A phenylalanine, presented on a helix near lysine and arginine side chains, is the landmark of this site. The target is a Sel1 repeat family protein from a Deltaproteobacteria bacterium, possibly a single domain of it, and the binder is an 84-residue minibinder. Nothing here was tested at the bench: all structures and effects on binding are model predictions.

Target sequence: MKARKDLINCLKKRDILNNNGIEDRVLIEYGSGFFEMELYNDAIDFFEKANYEDGLKSIKDLAIDAGDLFLYKRCCKALNIKEDKNELIKLAENAKEAGKLTFASQAYTELGDKEKAQALKTALTEDSEVVGQA

Starting binder: MKNYTKKEVEKIIEELAKLVEKNEGKKSEKIAIELNSALNSLSWMVGDEDFTDDLIIEYLKDKAKKRGKTVEKYLEDLVEEAKN

Modelled complex:
């Protein structure tokens, strides 16, 4: 069994990310390791430090497909770009289809689609009230 | 079924972080990576003023669903894994 010790050690990860002398190529290699393990939030940390736009855009596309608003927002901030309306529409629809109703509601709110956002919020609130524990 | 607040998630993050650090080197590589990645994601969400309780719960629901668990069971299992 091969151990990937540099990926286990959270102190080493923090030291690498805080060291401004690390080459972008090395940061991309670490981020790509996390990407291969589908640990995308960790990959973003390295890709952001390296200004590796292709890697960040790849994760952004995955986030849209999965309806993952958290990863989407992280990627947009790391790329220093505004959230695109067409991307948010697709993300919201994918989130709704996946049952991620809170992500979908928030995405519709940011799109200005008050009807869809409110309908999802109402559905979530009615479920809470039916379950009704104080 | 339990609705977690940001503060409750922060307490769980603090507990997990201490356990992971205390037991560093005692876990298989896969388990250590999973625990550290979970901590990273939760810490990012809790530290973001724009991420409300509901959005954090949505993330937790997604992670728990992929593992066939409730949110409560998912969090309990993370803590238990960090102890052992």

Each candidate is built on and compared with the parent, the best design so far. Substitutions are always in the binder, and target residues are identified as such.

Q: Binder W44 lies against target F70 and R74. E29 and D54 graze the target, and A32 has no steady contact. What does E29->D/A32->E/W44->F/D54->N do to the interaction?

A: It is predicted to loosen it. F44 keeps the same partners, but binder L55 loses target T102, and binder E58 loses its hydrogen bond to the target F103 backbone. The smaller ring may fill the site less well, though its effect is not isolated.

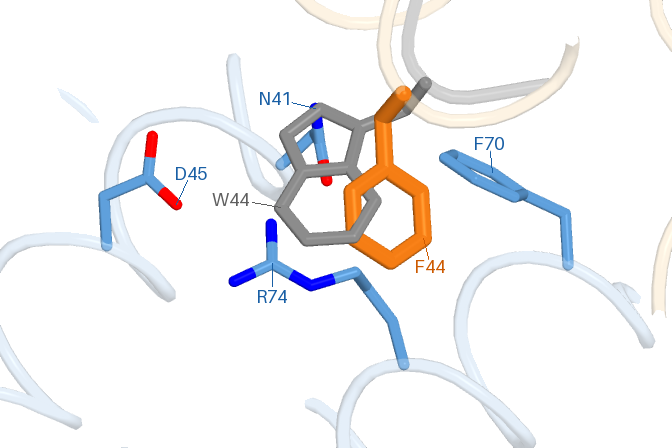
W44->F near target F70 and R74, with the old side chain gray, the new one orange and target residues blue. Dashes in these pictures mark polar contacts in a single prediction; some don't hold up in repeat predictions, and the text doesn't count them.

Q: Binder S41 hydrogen-bonds to target N41, and W44 covers target F70 and R74. L55 meets target T102, F103 and Q106, and D62 pairs with target K100. Weaker or stronger: S41->K/W44->Q/L55->T/D62->Y?

A: Weaker, the model says. K41 forms a salt bridge with target D68, and Q44 and T55 make hydrogen bonds. However, the target K100 salt bridge goes, as do binder N40's bonds to target D42 and D45. The new polar contacts may not repay these losses and the reduced hydrophobic cover.

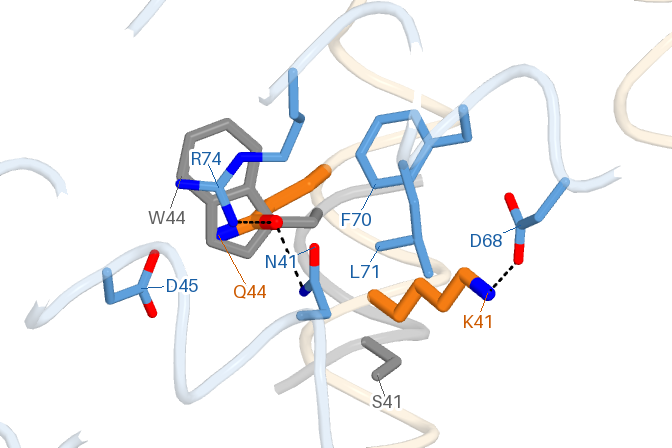
W44->Q and S41->K with target N41, D68, F70 and R74.

Q: Binder I31, E34 and D50 make no steady target contact. Does I31->V/E34->L/D50->E raise, lower or preserve binding?

A: It raises predicted binding, and this candidate becomes the parent. L34 settles against target L39, and E50 forms a salt bridge with target K73, while V31 makes no contact. A hydrophobic partner for leucine and a longer reach toward lysine could both help.

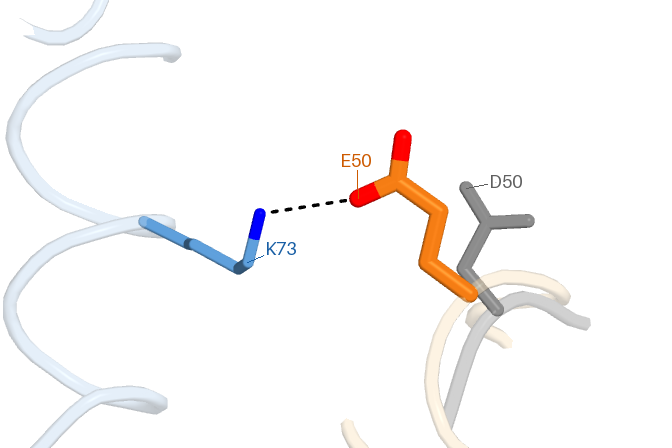
D50->E beside target K73.

Q: Binder N36 touches target C10, and D54 grazes target T102. E58 lies along target K100, T102 and F103, hydrogen-bonding to the backbone of target residues 101 to 103. How does N36->S/D54->E/E58->D affect the interaction?

A: The modelled interaction loosens. S36 keeps its partner and E54 rests on target T102, but D58 makes none of the backbone bonds. Aspartate, one carbon shorter, probably cannot reach them.

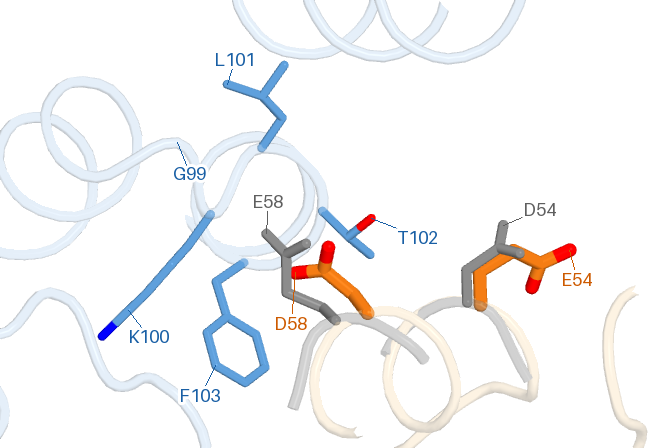
E58->D and D54->E with target K100, L101, T102 and F103.

Q: Binder S41 now only brushes target N41 and F70, E50 pairs with target K73, and E58 holds the target backbone. Is S41->D/E50->I/E58->R weaker or stronger?

A: Far weaker by prediction, with no reliable placement on the target. Arginine cannot accept hydrogen bonds as glutamate does, and isoleucine cannot form a salt bridge, so either could contribute.

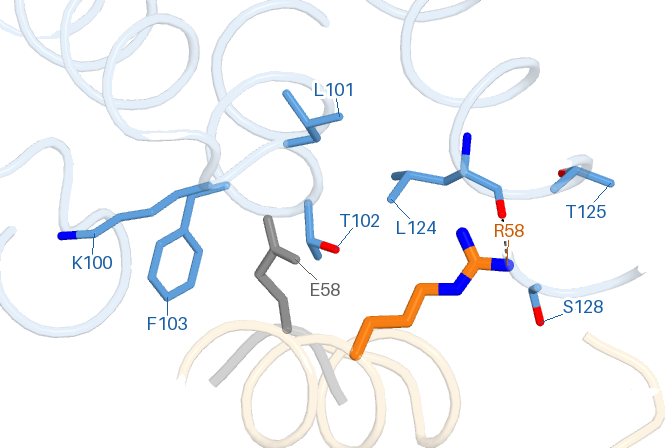
E58->R near target K100, L101, T102 and F103.

Q: Binder E29 skims target K5, D6 and L7, and D54 skims target T102. Does E29->N/D54->H raise, lower or preserve binding?

A: It lowers computed binding. Both new residues remain marginal, N29 by target L7 and H54 by target T102. The contacts do not explain the drop.

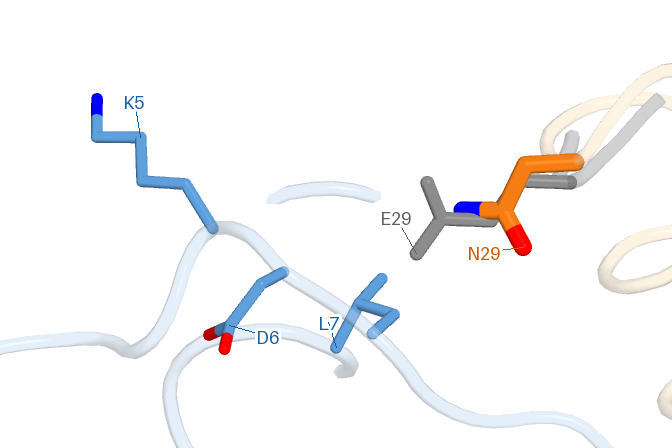
E29->N with target K5, D6 and L7.

Q: Binder E24 rests on target L11, E29 sits at the rim, and D48 pairs with target K77. What does E24->K/E29->P/D48->N do to the interaction?

A: It loosens it in the model. K24 and N48 lose their partners, and P29 just grazes target N9. Neutralizing residue 48 removes a salt bridge, a plausible part of the cost.

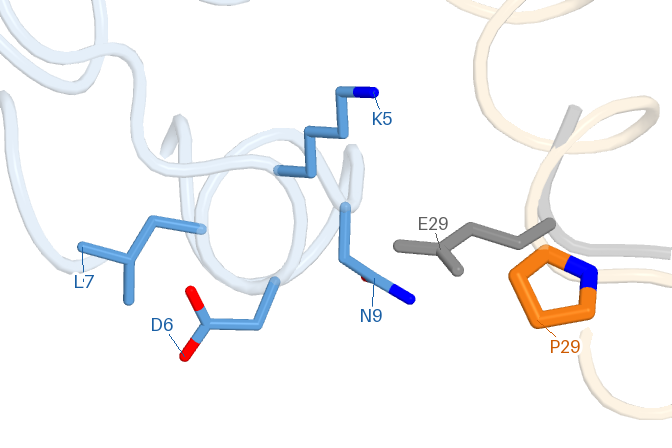
E29->P with target K5, D6, L7 and N9.

Q: Binder E29 is peripheral, N36 touches target C10, D48 pairs with target K77, and F51 lies against target F70 and K73. Weaker or stronger: E29->L/N36->R/D48->S/F51->Y?

A: Much weaker, as predicted. L29 finds target I8, R36 keeps its partner, and Y51 adds a hydrogen bond to the target F70 backbone. Yet the target K77 salt bridge and binder E24's contact with target L11 vanish again, perhaps outweighing those gains.

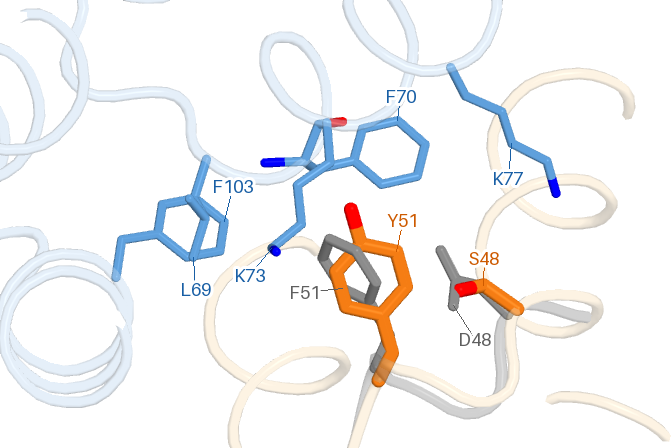
F51->Y and D48->S with target F70, K73 and K77.

Q: Binder L55 nestles against target T102, F103 and Q106, while Y59 brushes target F103 and E29 skims the rim. Is binding raised, lowered or preserved by E29->N/L55->I/Y59->F?

A: The model has it sharply lowered. N29 stays marginal and F59 reaches target F70, but I55 loses target T102. Isoleucine branches closer to the backbone and may fit this patch less well than leucine.

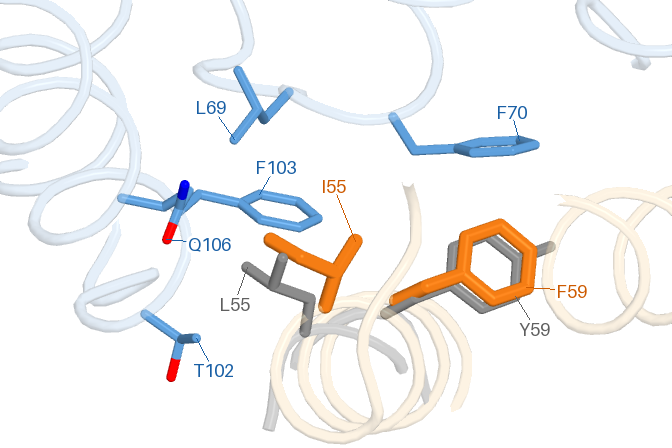
L55->I and Y59->F with target F70, T102, F103 and Q106.

Q: Binder N40 hydrogen-bonds to target D42 and D45, while L55 and E58 share the patch around target F103. What does N40->E/L55->A/E58->R do to the interaction?

A: It is expected to loosen it greatly, and no dependable complex emerges. E40 would face acidic residues, A55 offers little surface, and R58 cannot accept the backbone bonds. Their shares cannot be separated.

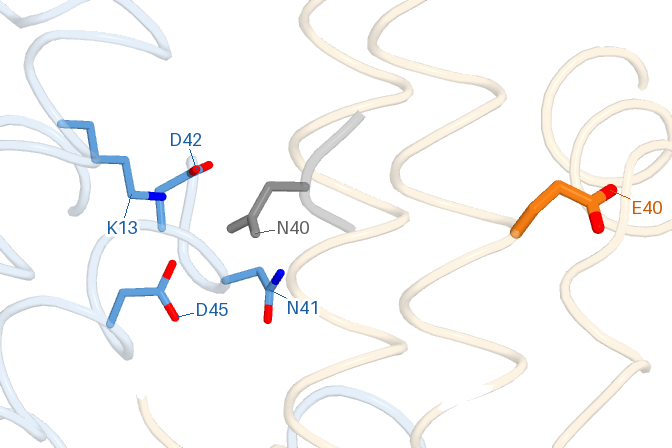
N40->E, overlaid on the parent's pose, near target D42 and D45.

Q: Binder E24 touches target L11, F51 meets target F70 and K73, E58 holds the target backbone, and K65 grazes target A98. Weaker or stronger: E24->R/F51->L/E58->K/K65->R?

A: Far weaker in the prediction, which leaves the binder's position uncertain. Every candidate that replaces E58 has fallen behind, suggesting that its carboxylate matters, although it never changes alone.

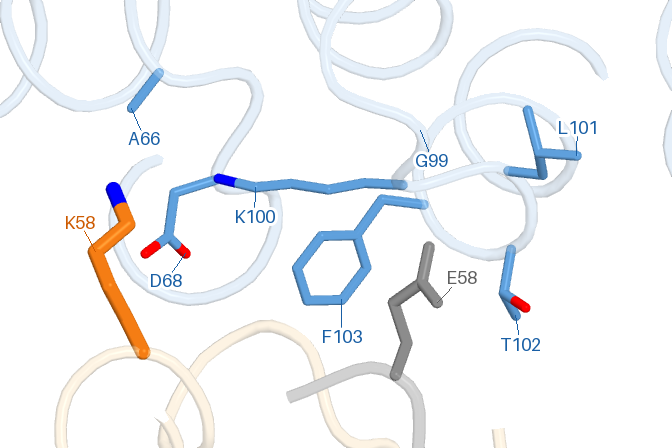
E58->K, overlaid on the parent's pose, with target K100, L101, T102 and F103.

Q: Binder L55 sits against target T102, F103 and Q106, and Y59 lightly touches target F103. Does L55->H/Y59->K raise, lower or preserve binding?

A: It lowers predicted binding steeply, leaving no trustworthy arrangement to inspect. More polar side chains may be poor neighbors for the ring of target F103, especially at the closely fitted position 55.

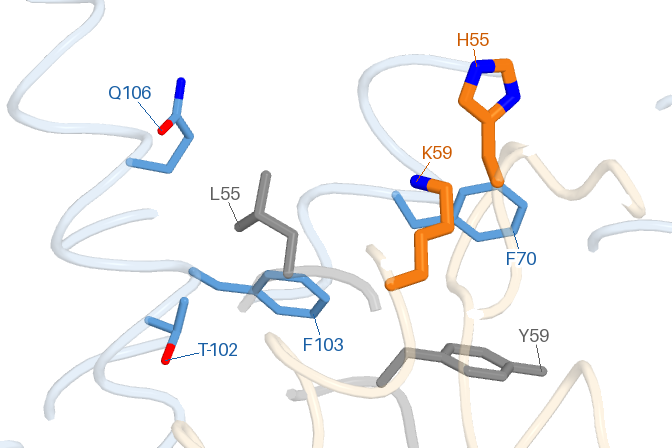
L55->H and Y59->K, overlaid on the parent's pose, with target F70, T102, F103 and Q106.

Q: Binder I33 contacts target L7, I8 and M37, with E29 at the rim. D48 and D62 pair with target K77 and K100. How does E29->Y/I33->M/D48->S/D62->E affect the interaction?

A: The computed interaction is far looser, and the model cannot dock the binder convincingly. Losing the charge at 48 is again a suspect, as is reshaping the hydrophobic contact at 33.

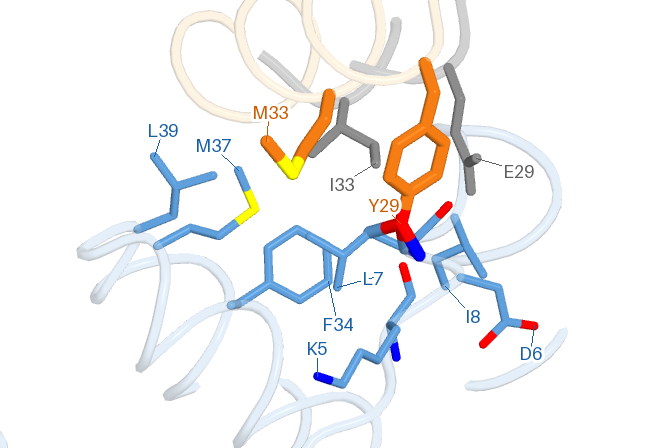
I33->M and E29->Y with target L7, I8, F34 and M37.

Q: Binder N36 touches target C10, E50 pairs with target K73, and L55 covers target T102, F103 and Q106. Weaker or stronger: N36->M/E50->G/L55->E?

A: Much weaker, according to the model. M36 adds target K13 and F34, but G50 loses its salt bridge and E55 loses target T102. Binder E49 takes over target K77 from binder D48. A flexible glycine and a charge beside an aromatic ring could both be costly.

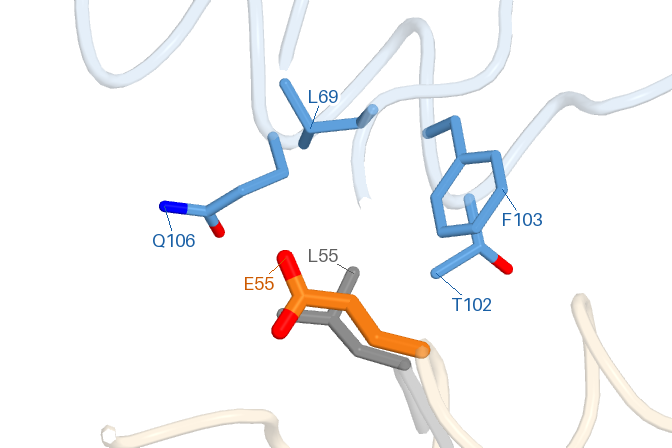
L55->E with target T102, F103 and Q106.

Q: Binder E29 is peripheral, L34 rests on target L39, and F51 meets target F70 and K73. Does E29->D/L34->S/F51->L raise, lower or preserve binding?

A: Predicted binding drops a long way. D29 touches target L7, but S34 loses its partner and L51 keeps only target F70. Binder E58 also loses some backbone bonds. Smaller side chains at 34 and 51 may let the binder shift.

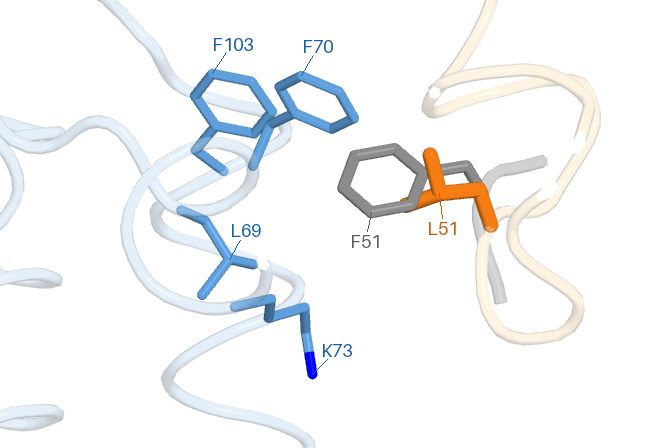
F51->L with target L69, F70, K73 and F103.

Q: Binder K27, L42 and G47 have no steady target contact, and E29 skims target K5, D6 and L7. What does K27->I/E29->P/L42->M/G47->E do to the interaction?

A: It tightens the modelled interaction, giving a new parent. None of the new residues steadily touches the target, but hydrogen bonds appear from binder E24 to target N9 and from binder W44 to target D45. The benefit may be indirect, since glutamate suits a helix better than glycine, and proline can suit a helix's start. This also hints that E29->P was not the problem earlier.

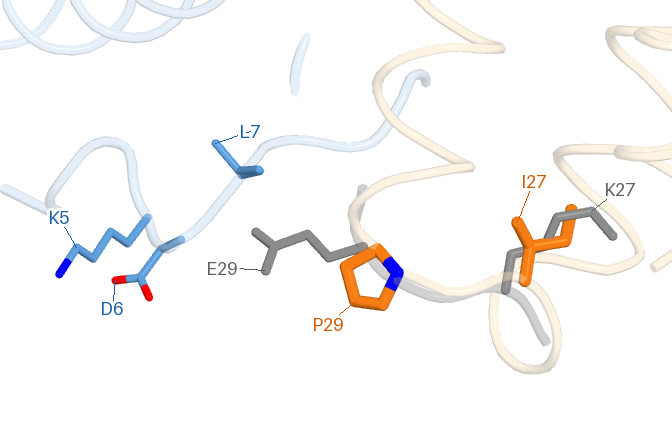
E29->P and K27->I near target K5, D6 and L7.

Q: Binder K2 makes no steady contact. S37 touches target L39 and hydrogen-bonds to target D42, while N40 bonds to target D42 and D45. Weaker or stronger: K2->V/S37->Q/N40->A?

A: Far weaker by prediction, with no credible bound position. Alanine cannot make asparagine's side-chain hydrogen bonds, and glutamine may be too long for serine's place, so the acidic patch probably loses its partners.

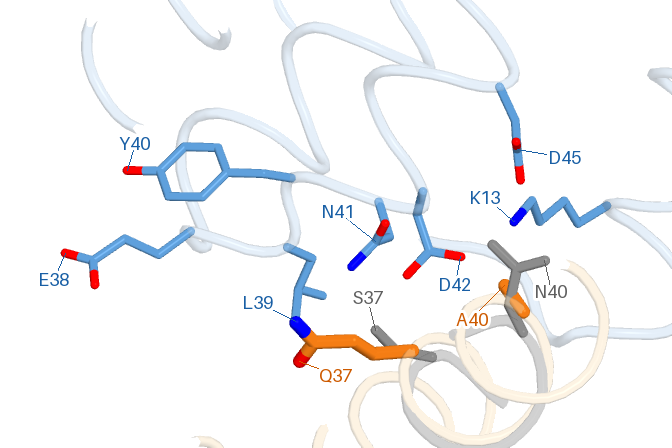
N40->A and S37->Q with target L39, D42 and D45.

Q: Neither binder A32 nor I57 steadily contacts the target. Does A32->L/I57->N raise, lower or preserve binding?

A: It raises computed binding, and the candidate becomes the parent. Neither new residue engages the target. The recently gained hydrogen bonds disappear, as does binder F51's contact with target K73, so the contacts leave this improvement unexplained.

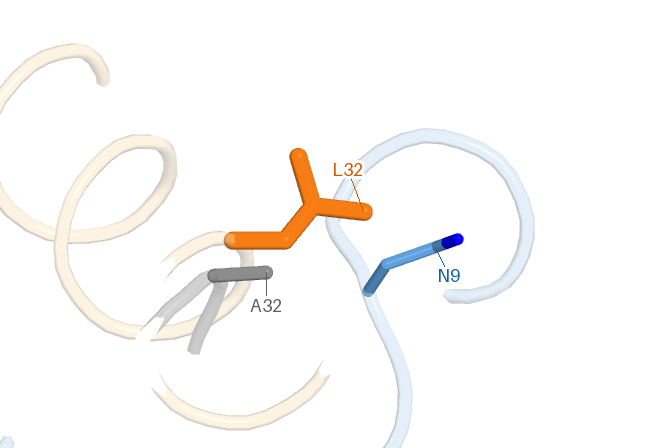
A32->L near target N9.

Q: Binder L34 rests on target L39, and Y59 brushes target F103. What does L34->M/Y59->E do to the interaction?

A: Nothing notable is predicted, and the parent stays. M34 keeps target L39, consistent with one hydrophobic side chain standing in for another. E59 reaches target F70 but approaches the like charge of target D68. Binder S41 loses its hydrogen bond and binder E50 its salt bridge, so gains and losses may offset.

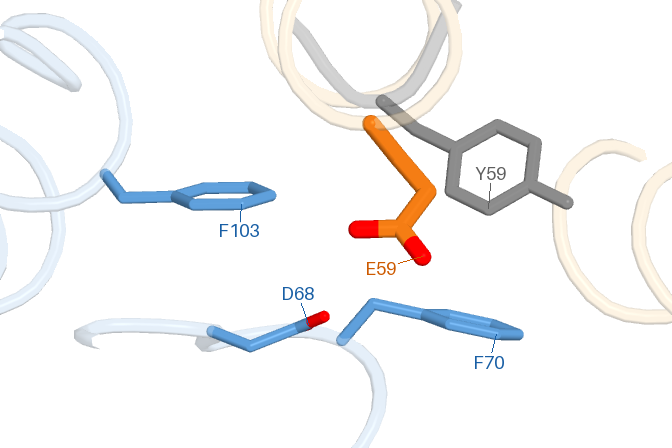
Y59->E with target D68, F70 and F103.

The best design carries I31->V/E34->L/D50->E, then K27->I/E29->P/L42->M/G47->E, then A32->L/I57->N. Its predicted binding is far better than the start's, and its interface is confidently modelled.

Final binder: MKNYTKKEVEKIIEELAKLVEKNEGKISPKVLILLNSALNSMSWMVEDEEFTDDLINEYLKDKAKKRGKTVEKYLEDLVEEAKN

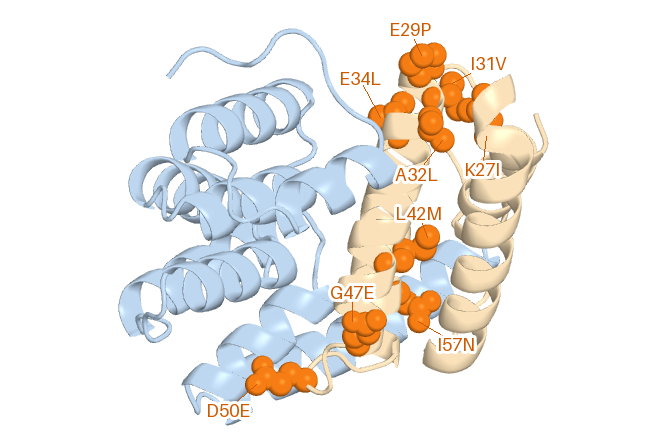
The final complex, with the target pale blue, the binder pale orange and side chains that differ from the start as orange spheres.

What does this target want? Substitutions came in groups, so the preferences for single positions are inferences. The predictions favor large hydrophobic side chains around target F70, supplied by binder W44, M45 and F51. They also favor hydrophobic residues at binder 33 and 34, facing target I8, M37 and L39. Around target F103, they favor leucine at binder 55 and glutamate at 58, which is long enough to reach the backbone.

Compact, neutral hydrogen-bond donors, binder S37 and N40, suit the acidic patch of target D42 and D45. Acids at binder 48, 50 and 62 complement target K77, K73 and K100. The predictions argue against shortening E58 or reversing its charge, replacing L55, neutralizing D48, or giving up established contacts for new ones at the rim. Positions that make no target contact are also worth exploring, since changes there improved predicted binding.